An arginine on a loop of the target, a peptidylprolyl isomerase from Imperialibacter, lies where the heavy and light chains of an antibody Fv meet. Nothing here is measured in a lab: the structures are predicted, and each change is judged by how a model scores the interface.

Target sequence: MLTVQKEHIISLRYTMKDDQGVLLEDRMSGRPVEFLYGSGEILPELEANLSGMVPGDVANLNFSTELGNSLVSYFFEVVVEDVRKATESEIANGRPEGAKENTDCGPECECW

Starting Fv: VH: QITLKESGPTLVKPTQTLTLTCTFSGFSPYMIMVGASWIRQPPGKALEWLASIRSNDKKDYNPSLKSRLTVTKDTSKNQVVLTMTNMDPVDTATYYCARAYFYSFGYWGQGTLVTVSS VL: DIQMTQSPSSLSTSVGDRVTITCRASQDIAIFLAWYQQKPGKAPKLLIYDADVLQSGVASRFSGSGSGTDFTFTISSLQPEDVATYFCQQSHKYPLTFGQGTKLEIK

Predicted starting complex, target first:
């Protein structure tokens, strides 16, 4: 079971709320969000809180980040859906490139 | 709502260095994505990605222009700066800053036309 | 570098018609393709990402399909406000690259 760490692609689901409880973003359904851990693509504070998690892990996270001269607090519910090793090309590009096809089980394919 | 605004000169002479600043403000519904990119469009032509900079200061440059481009950020001012050396009339274009939504560009500045001529 | 080739270069058709624009990548880009609309003097507007996912706030008459190297953008019933240039963009690998555009006009 792989952990969230550098040189791995993370598939993440989440909700994001402000300190007033207002839902800012909901990505719990549909296609999960994919990113290369350590690539600088997502909020550093969020990424740091995901370190060491494994597929299936759920967490409630809260942290603050600077916005101009102010600190803004955010509340996340996160689900780590998958962790896979990145390919050499993905590491070089600093981002997911997606493996493609196939006929394996998944939302878009039938188990054969 | 996030806004992006490009600022800088609109006319430069050949061989001069162009410096453009992108200033971010507002709040985005896709807040977990960070970083900025520069994209240009010559009049009547295709868009061309120039450079990107990420939260961890990782920089990516279009290889065809890499020797002429520098991108930096100043997080205290919410700014990203593009520098492009040795400008030529073929570099006349509208220059945009943009923020990606998971590898597609969902947020764009209004653009600034930079004309390179004597 | 991944070259993106659009077809046709321009298209003139009538309000209410179905519009189809294609985009071909020089190598496999999986589903990592976006479509943009650009009106004169304006920045591009993202319509579709990941080949077929409609961006929030975009009219349902716009759709996309495809994977691998061949992708299609469709307007089911052309409206007057759809007069614009349309671009595809691959989001698979650096350098990020765009199609040359398709200019859409109404007869």
């Amino acid at each position: 079971m792989l952990t969230v760490q550098k040189e791995h692609i993370i598939s993440l689901r989440y909700t994001m709320k402000d300190d007033q409880g207002v839902l800012l973003e909901d990505r719990m359904s549909g296609r999960p969000v994919e990113f290369l851990y350590g690539s600088g693509e997502i909020l550093p504070e969020l990424e740091a809180n995901l370190s060491g998690m494994v597929p299936g892990d759920v967490a409630n996270l809260n942290f603050s980040t600077e916005l101009g001269n102010s600190l803004v607090s955010y509340f996340f519910e996160v689900v780590v859906e998958d962790v896979r090793k990145a390919t050499e090309s993905e590491i070089a590009n600093g981002r997911p490139e997606g493996a493609k096809e196939n006929t394996d089980c998944g939302p878009e394919c039938e188990c054969w | 709502q996030i806004t992006l605004k490009e600022s800088g000169p609109t006319l430069v002479k050949p061989t001069q260095t162009l410096t453009l600043t992108c200033t971010f403000s507002g709040f985005s519904p896709y807040m977990i994505m960070v970083g900025a990119s520069w994209i240009r469009q010559p009049p009547g032509k295709a868009l061309e990605w120039l450079a990107s900079i990420r939260s961890n200061d990782k920089k990516d440059y279009n290889p065809s222009l890499k020797s002429r481009l520098t991108v930096t950020k100043d997080t205290s001012k919410n700014q990203v700066v593009l520098t492009m050396t040795n400008m030529d009339p073929v570099d006349t274009a509208t220059y945009y800053c943009a923020r990606a939504y998971f590898y597609s560009f969902g947020y764009w500045g209004q653009g600034t036309l930079v004309t390179v001529s004597s | 570098d991944i070259q993106m080739t659009q077809s046709p270069s321009s298209l003139s058709t009538s309000v209410g018609d179905r519009v189809t624009i294609t985009c071909r990548a020089s190598q496999d880009i999986a589903i990592f393709l976006a479509w943009y609309q650009q009106k004169p003097g304006k920045a591009p507007k993202l319509l579709i990402y990941d080949a077929d996912v409609l961006q929030s706030g975009v009219a349902s008459r716009f759709s996309g399909s495809g994977s691998g190297t061949d992708f299609t953008f469709t307007i089911s019933s052309l409206q007057p406000e759809d007069v614009a240039t349309y671009f595809c963009q691959q989001s698979h690998k650096y350098p990020l690259t765009f199609g040359q555009g398709t200019k859409l006009e109404i007869k």

Numbering is sequential along each chain, and binder residues are marked heavy or light. That arginine, target Arg95, initially touches heavy Tyr103, light Ser91 and light Tyr94. Elsewhere, heavy Ile32 rests among target Tyr14, Ile42, Leu46 and Phe76. Each round modifies the parent sequence, the best design so far.

## Round 1: heavy 31

What does heavy Met31Phe do in CDR-H1? It scores level with the parent sequence and is not kept. The ring retains methionine's contact with target Met16 and adds Leu24, but heavy Phe27 leaves target Tyr74, so the shifts may offset each other.

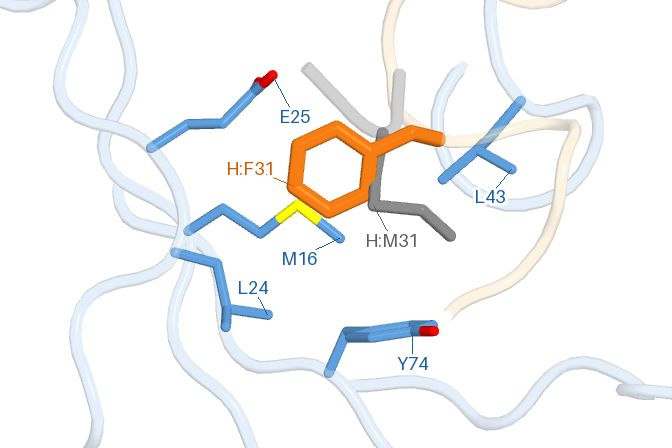
Heavy Met31Phe, with the old side chain gray, the new one orange, and target residues including Met16, Leu24 and Tyr74 blue. Here and below, any dashes link polar atoms that lie close in one sampled model; some don't hold up in repeat predictions, and the text doesn't count them.

## Round 2: heavy 102

Does the hydroxyl added by heavy Phe102Tyr matter? The score holds steady, so phenylalanine stays. Either CDR-H3 ring lies against target Val33, and tyrosine's extra reach to target Arg27 brings no evident benefit.

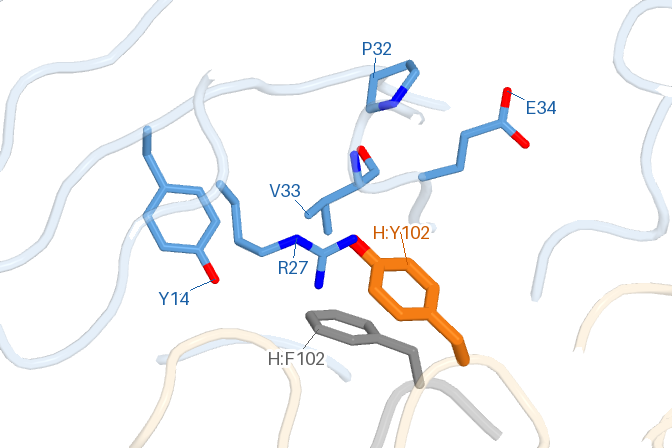
Heavy Phe102Tyr beside target Arg27 and Val33.

## Round 3: light 50

What follows when light Asp50Asn removes a charge from CDR-L2? The variant scores below the parent sequence and is dropped. Aspartate only grazes target Arg31, and the model cannot place the asparagine variant reliably, leaving no contacts to compare. Lost attraction to the arginine is one possible cause.

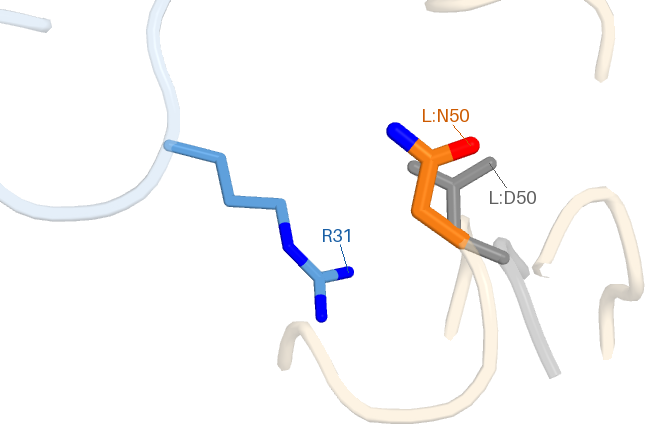
Light Asp50Asn with target Arg31.

## Round 4: light 31

How does light Ile31Tyr fare in CDR-L1? It scores far above the parent sequence and is carried forward. Isoleucine hardly reaches target Arg31, whereas tyrosine lies against it and hydrogen bonds to target Glu34. A long ring with a polar tip probably suits this charged patch better than a short hydrocarbon. The heavy chain also adjusts, gaining packing at target Glu41 and Ile42 while losing hydrogen bonds to target Arg27 and Glu41.

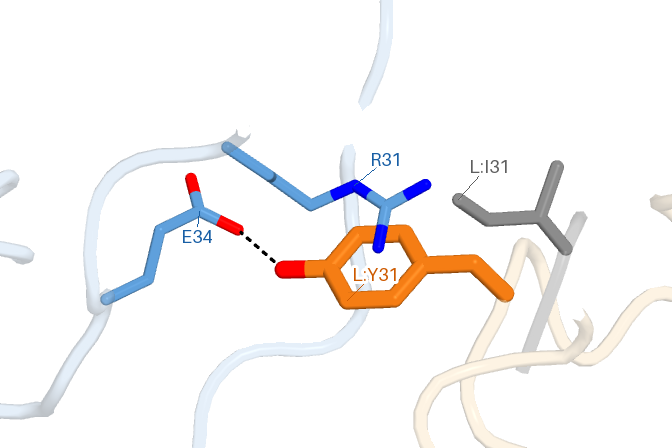
Light Ile31Tyr with target Arg31 and Glu34.

## Round 5: light 32

Next door, what comes of light Phe32Met? The two designs score alike, and phenylalanine remains. The flexible methionine covers target Pro96 and Glu97 as the ring does, suggesting that this contact need not be aromatic.

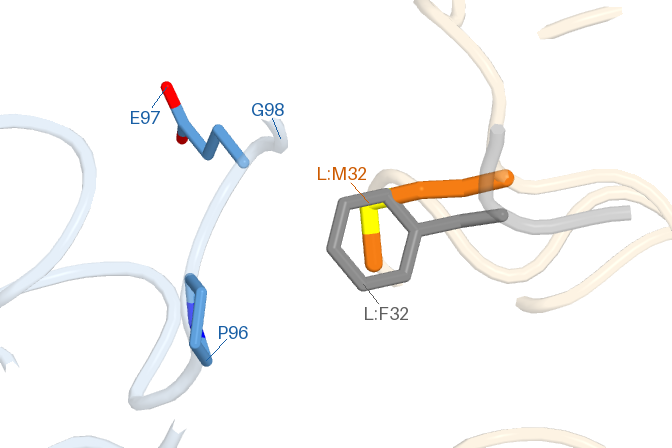
Light Phe32Met near target Pro96, Glu97 and Gly98.

## Round 6: light 93

How does CDR-L3 respond to light Lys93Tyr? The change scores below the parent sequence and is set aside. Lysine lies along target Asn93 and Glu97, while tyrosine only brushes them. The large, rigid ring may follow this surface less easily.

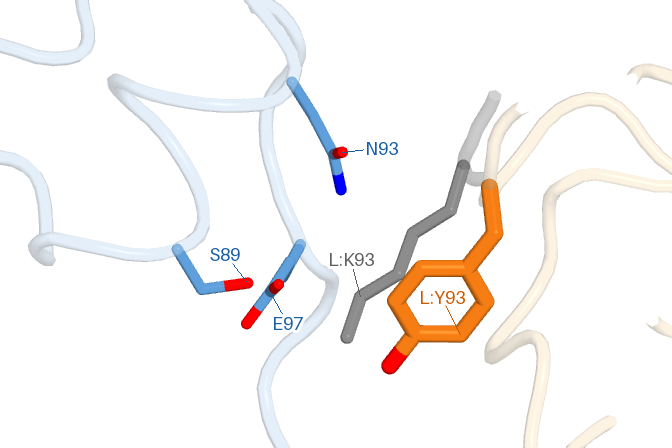
Light Lys93Tyr with target Ser89, Asn93 and Glu97.

## Round 7: heavy 103

What happens when heavy Tyr103Trp enlarges a CDR-H3 ring? It scores below the parent sequence, so tyrosine stays. Both residues press against target Glu41, Arg95 and Pro96, but tryptophan trades a hydrogen bond to the target Glu34 backbone for one to Glu41. The backbone bond may be the more valuable anchor.

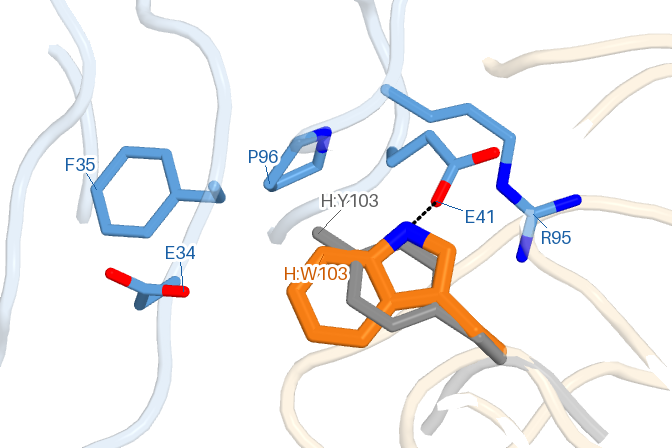
Heavy Tyr103Trp among target Glu34, Glu41, Arg95 and Pro96.

## Round 8: heavy 36 and light 55

What do heavy Ala36Asp in CDR-H1 and light Gln55Lys in CDR-L2 do together? The pair scores above the parent sequence, and both are kept. Neither position touches the target steadily, before or after. Elsewhere, packing appears between heavy Met31 and target Glu25, heavy Ile32 and target Val33, and light Tyr31 and target Glu34, while some other contacts fade. The effect may be indirect, and neither change can be credited alone.

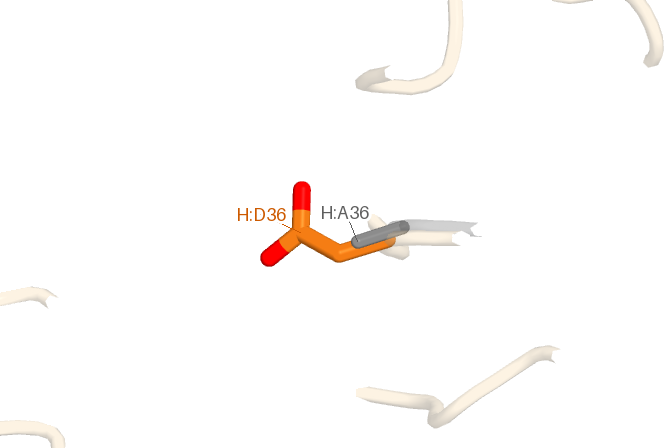
Heavy Ala36Asp, with no target residue close enough to draw.

## Round 9: light 28

Does reversing a CDR-L1 charge with light Asp28Arg move the score? It stays about level, and the change is not adopted. Aspartate has no stable partner, whereas arginine forms a salt bridge with target Glu101 and hydrogen bonds to the backbone of target Glu97, Gly98 and Ala99. These contacts do not explain the flat result.

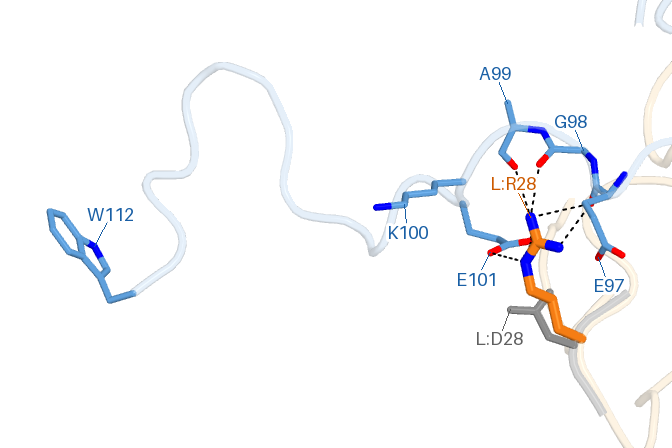
Light Asp28Arg with target Glu97, Gly98, Ala99 and Glu101.

## Round 10: light 50

What about the same reversal in CDR-L2, light Asp50Arg? This one scores below the parent sequence and is discarded. The aspartate's backbone hydrogen bonds to target Arg31. The new arginine bonds to that residue's backbone but brings two positive charges together. With round 3, this suggests that the position prefers a negative charge.

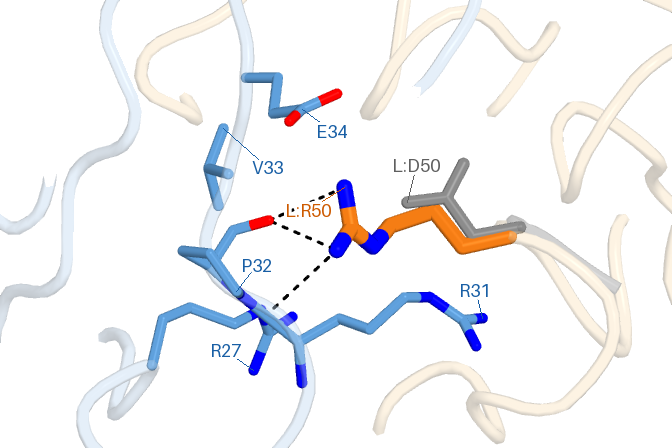
Light Asp50Arg near target Arg27, Arg31 and Glu34.

## Round 11: light 53

Does one extra carbon, from light Val53Leu, register? The variant scores above the parent sequence and replaces it. Valine makes no lasting contact from this CDR-L2 position, while leucine just reaches target Arg27 and Arg31. So faint a touch offers only a partial explanation.

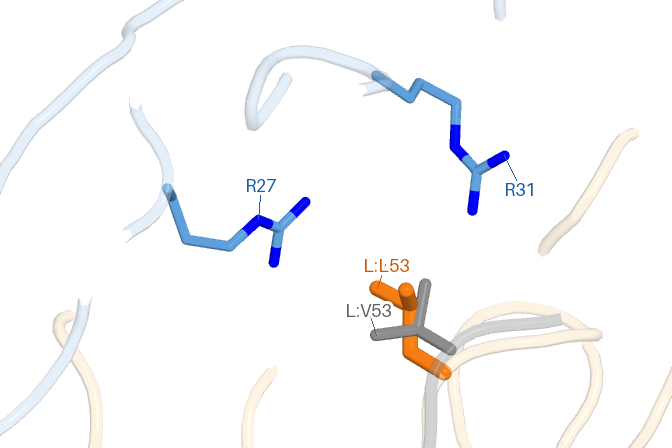
Light Val53Leu with target Arg27 and Arg31.

## Round 12: light 94

What if light Tyr94Phe removes a hydroxyl from CDR-L3? The score is much the same, and tyrosine is retained. Packing against target Arg95 replaces a hydrogen bond to it, perhaps compensating, and the binder's backbone still bonds to target Asn93.

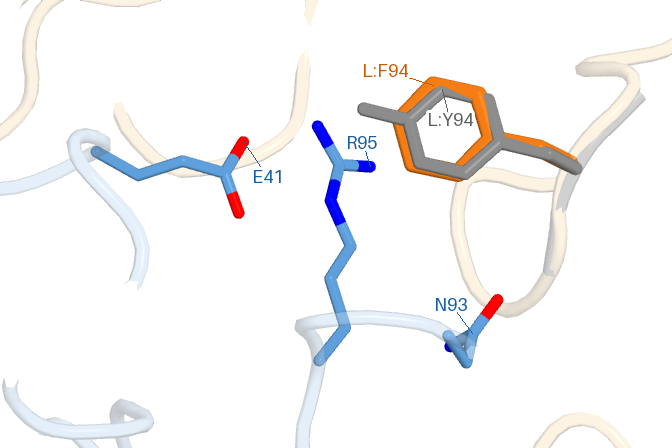
Light Tyr94Phe with target Glu41, Asn93 and Arg95.

## Round 13: light 91

In the same loop, how does light Ser91Lys fare? It scores far below the parent sequence, so serine stays. The hydrogen bond from its backbone to target Arg95 survives, but lysine sets a long, positive side chain against that arginine. Repulsion and crowding are likely causes, and light His92 and Lys93 also lose contacts.

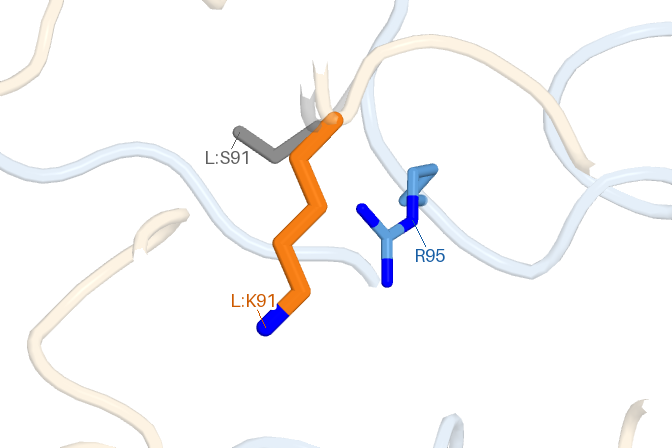
Light Ser91Lys beside target Arg95.

## Round 14: heavy 30

What does heavy Tyr30Ile bring to CDR-H1? It scores on a par with the parent sequence and is left behind. Tyrosine skims target Met16, while isoleucine nestles among target Met16, Leu43, Thr65 and Tyr74. However, heavy Arg54 loses its salt bridge to target Glu41, which may cancel the benefit.

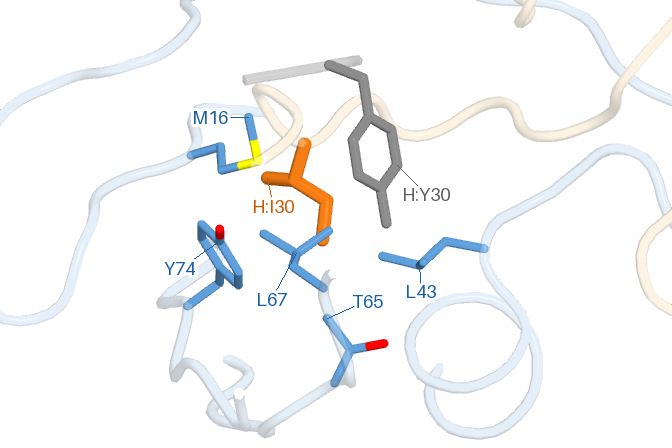
Heavy Tyr30Ile among target Met16, Leu43, Thr65 and Tyr74.

## Round 15: heavy 28 and light 50

How do heavy Ser28Phe and light Asp50Glu combine? They roughly tie with the parent sequence, and neither is kept. In CDR-H1, phenylalanine rests on target Leu67, which serine only grazes. Glutamate keeps aspartate's backbone bond and adds salt bridges to target Arg27 and Arg31. This fits a preference for an acid at light 50, though the pairing hides each change's own effect.

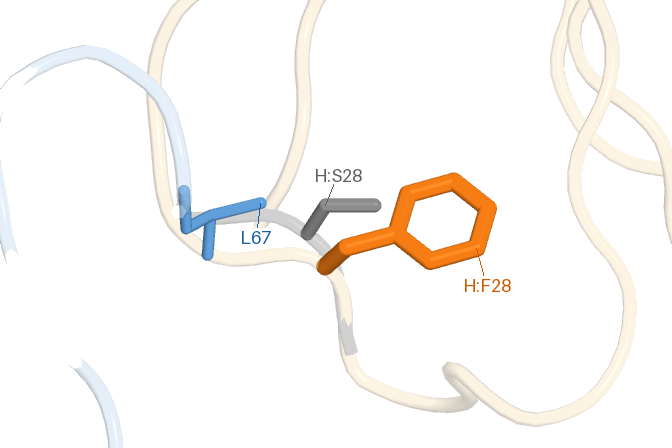
Heavy Ser28Phe with target Leu67.

## Round 16: light 93

Where does light Lys93His land? It scores level, leaving lysine in place. Histidine preserves the packing against target Asn93 that tyrosine loosens in round 6, perhaps because its ring is smaller.

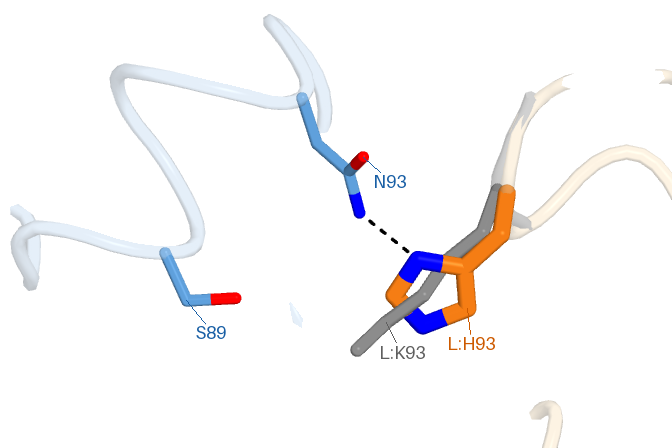
Light Lys93His with target Ser89 and Asn93.

## Round 17: heavy 34 and 103

What results from heavy Val34His together with heavy Tyr103Asp? The pair scores far below the parent sequence and is rejected. In CDR-H1, histidine keeps the backbone bond to target Glu41 but loses valine's packing against target Glu41 and Leu43. Aspartate gives up tyrosine's bond to target Glu34 and its packing against Glu41, and scarcely meets target Arg95. An acid near these glutamates may also be unfavorable, but either change could drive the drop.

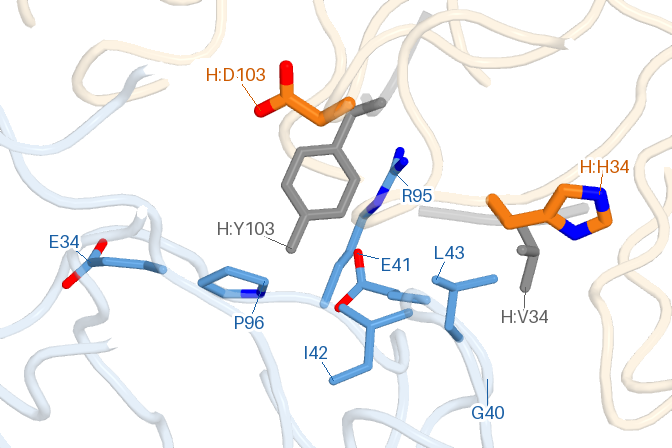
Heavy Val34His and heavy Tyr103Asp with target Glu34, Glu41, Leu43 and Arg95.

## Round 18: light 53

Does moving a side-chain branch with light Leu53Ile matter? The score is essentially unchanged, and leucine stays. Both isomers lightly touch target Arg27 and Arg31, which valine does not, so reach may count for more than shape.

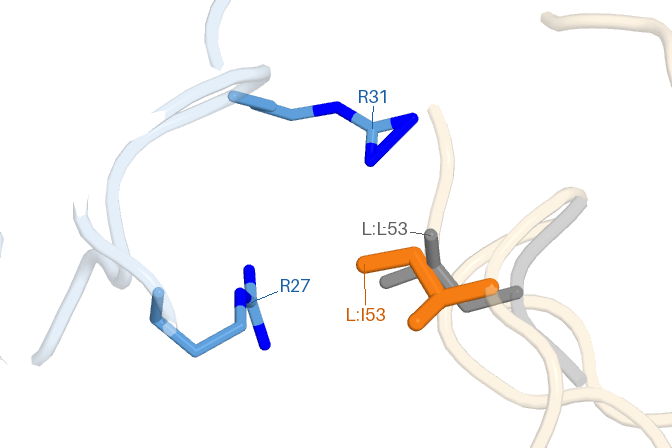
Light Leu53Ile near target Arg27 and Arg31.

The best design overall comes from round 11 and carries heavy Ala36Asp with light Ile31Tyr, Val53Leu and Gln55Lys. It scores far above the start, and its interface is predicted with confidence.

Final Fv: VH: QITLKESGPTLVKPTQTLTLTCTFSGFSPYMIMVGDSWIRQPPGKALEWLASIRSNDKKDYNPSLKSRLTVTKDTSKNQVVLTMTNMDPVDTATYYCARAYFYSFGYWGQGTLVTVSS VL: DIQMTQSPSSLSTSVGDRVTITCRASQDIAYFLAWYQQKPGKAPKLLIYDADLLKSGVASRFSGSGSGTDFTFTISSLQPEDVATYFCQQSHKYPLTFGQGTKLEIK

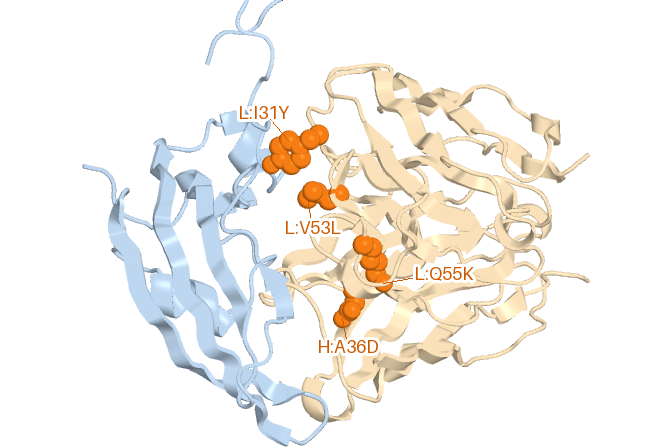
The whole final complex, with the target pale blue, the binder pale orange, and side chains that differ from the start as orange spheres.

What, then, does this target want? In the heavy chain, the predictions favor hydrophobic side chains such as Ile32 and Val34 against target Tyr14, Leu43, Leu46 and Phe76. Heavy Arg54, Ser55 and Asn56 hydrogen bond along the target backbone from Gly38 to Gly40, and heavy 103 does best as a tyrosine reaching the target Glu34 backbone.

In the light chain, the predictions favor tyrosine at 31 against target Arg31 and Glu34, an acid at 50, leucine or isoleucine at 53, and a small, neutral residue at 91 beside target Arg95. Lysine or histidine suits light 93, and heavy Asp36 with light Lys55 is favored as a pair despite lacking steady contact. The predictions argue against positive charge at light 50 or 91, tyrosine at light 93, tryptophan at heavy 103, and replacing heavy Val34 and Tyr103 together with polar residues that lose their packing.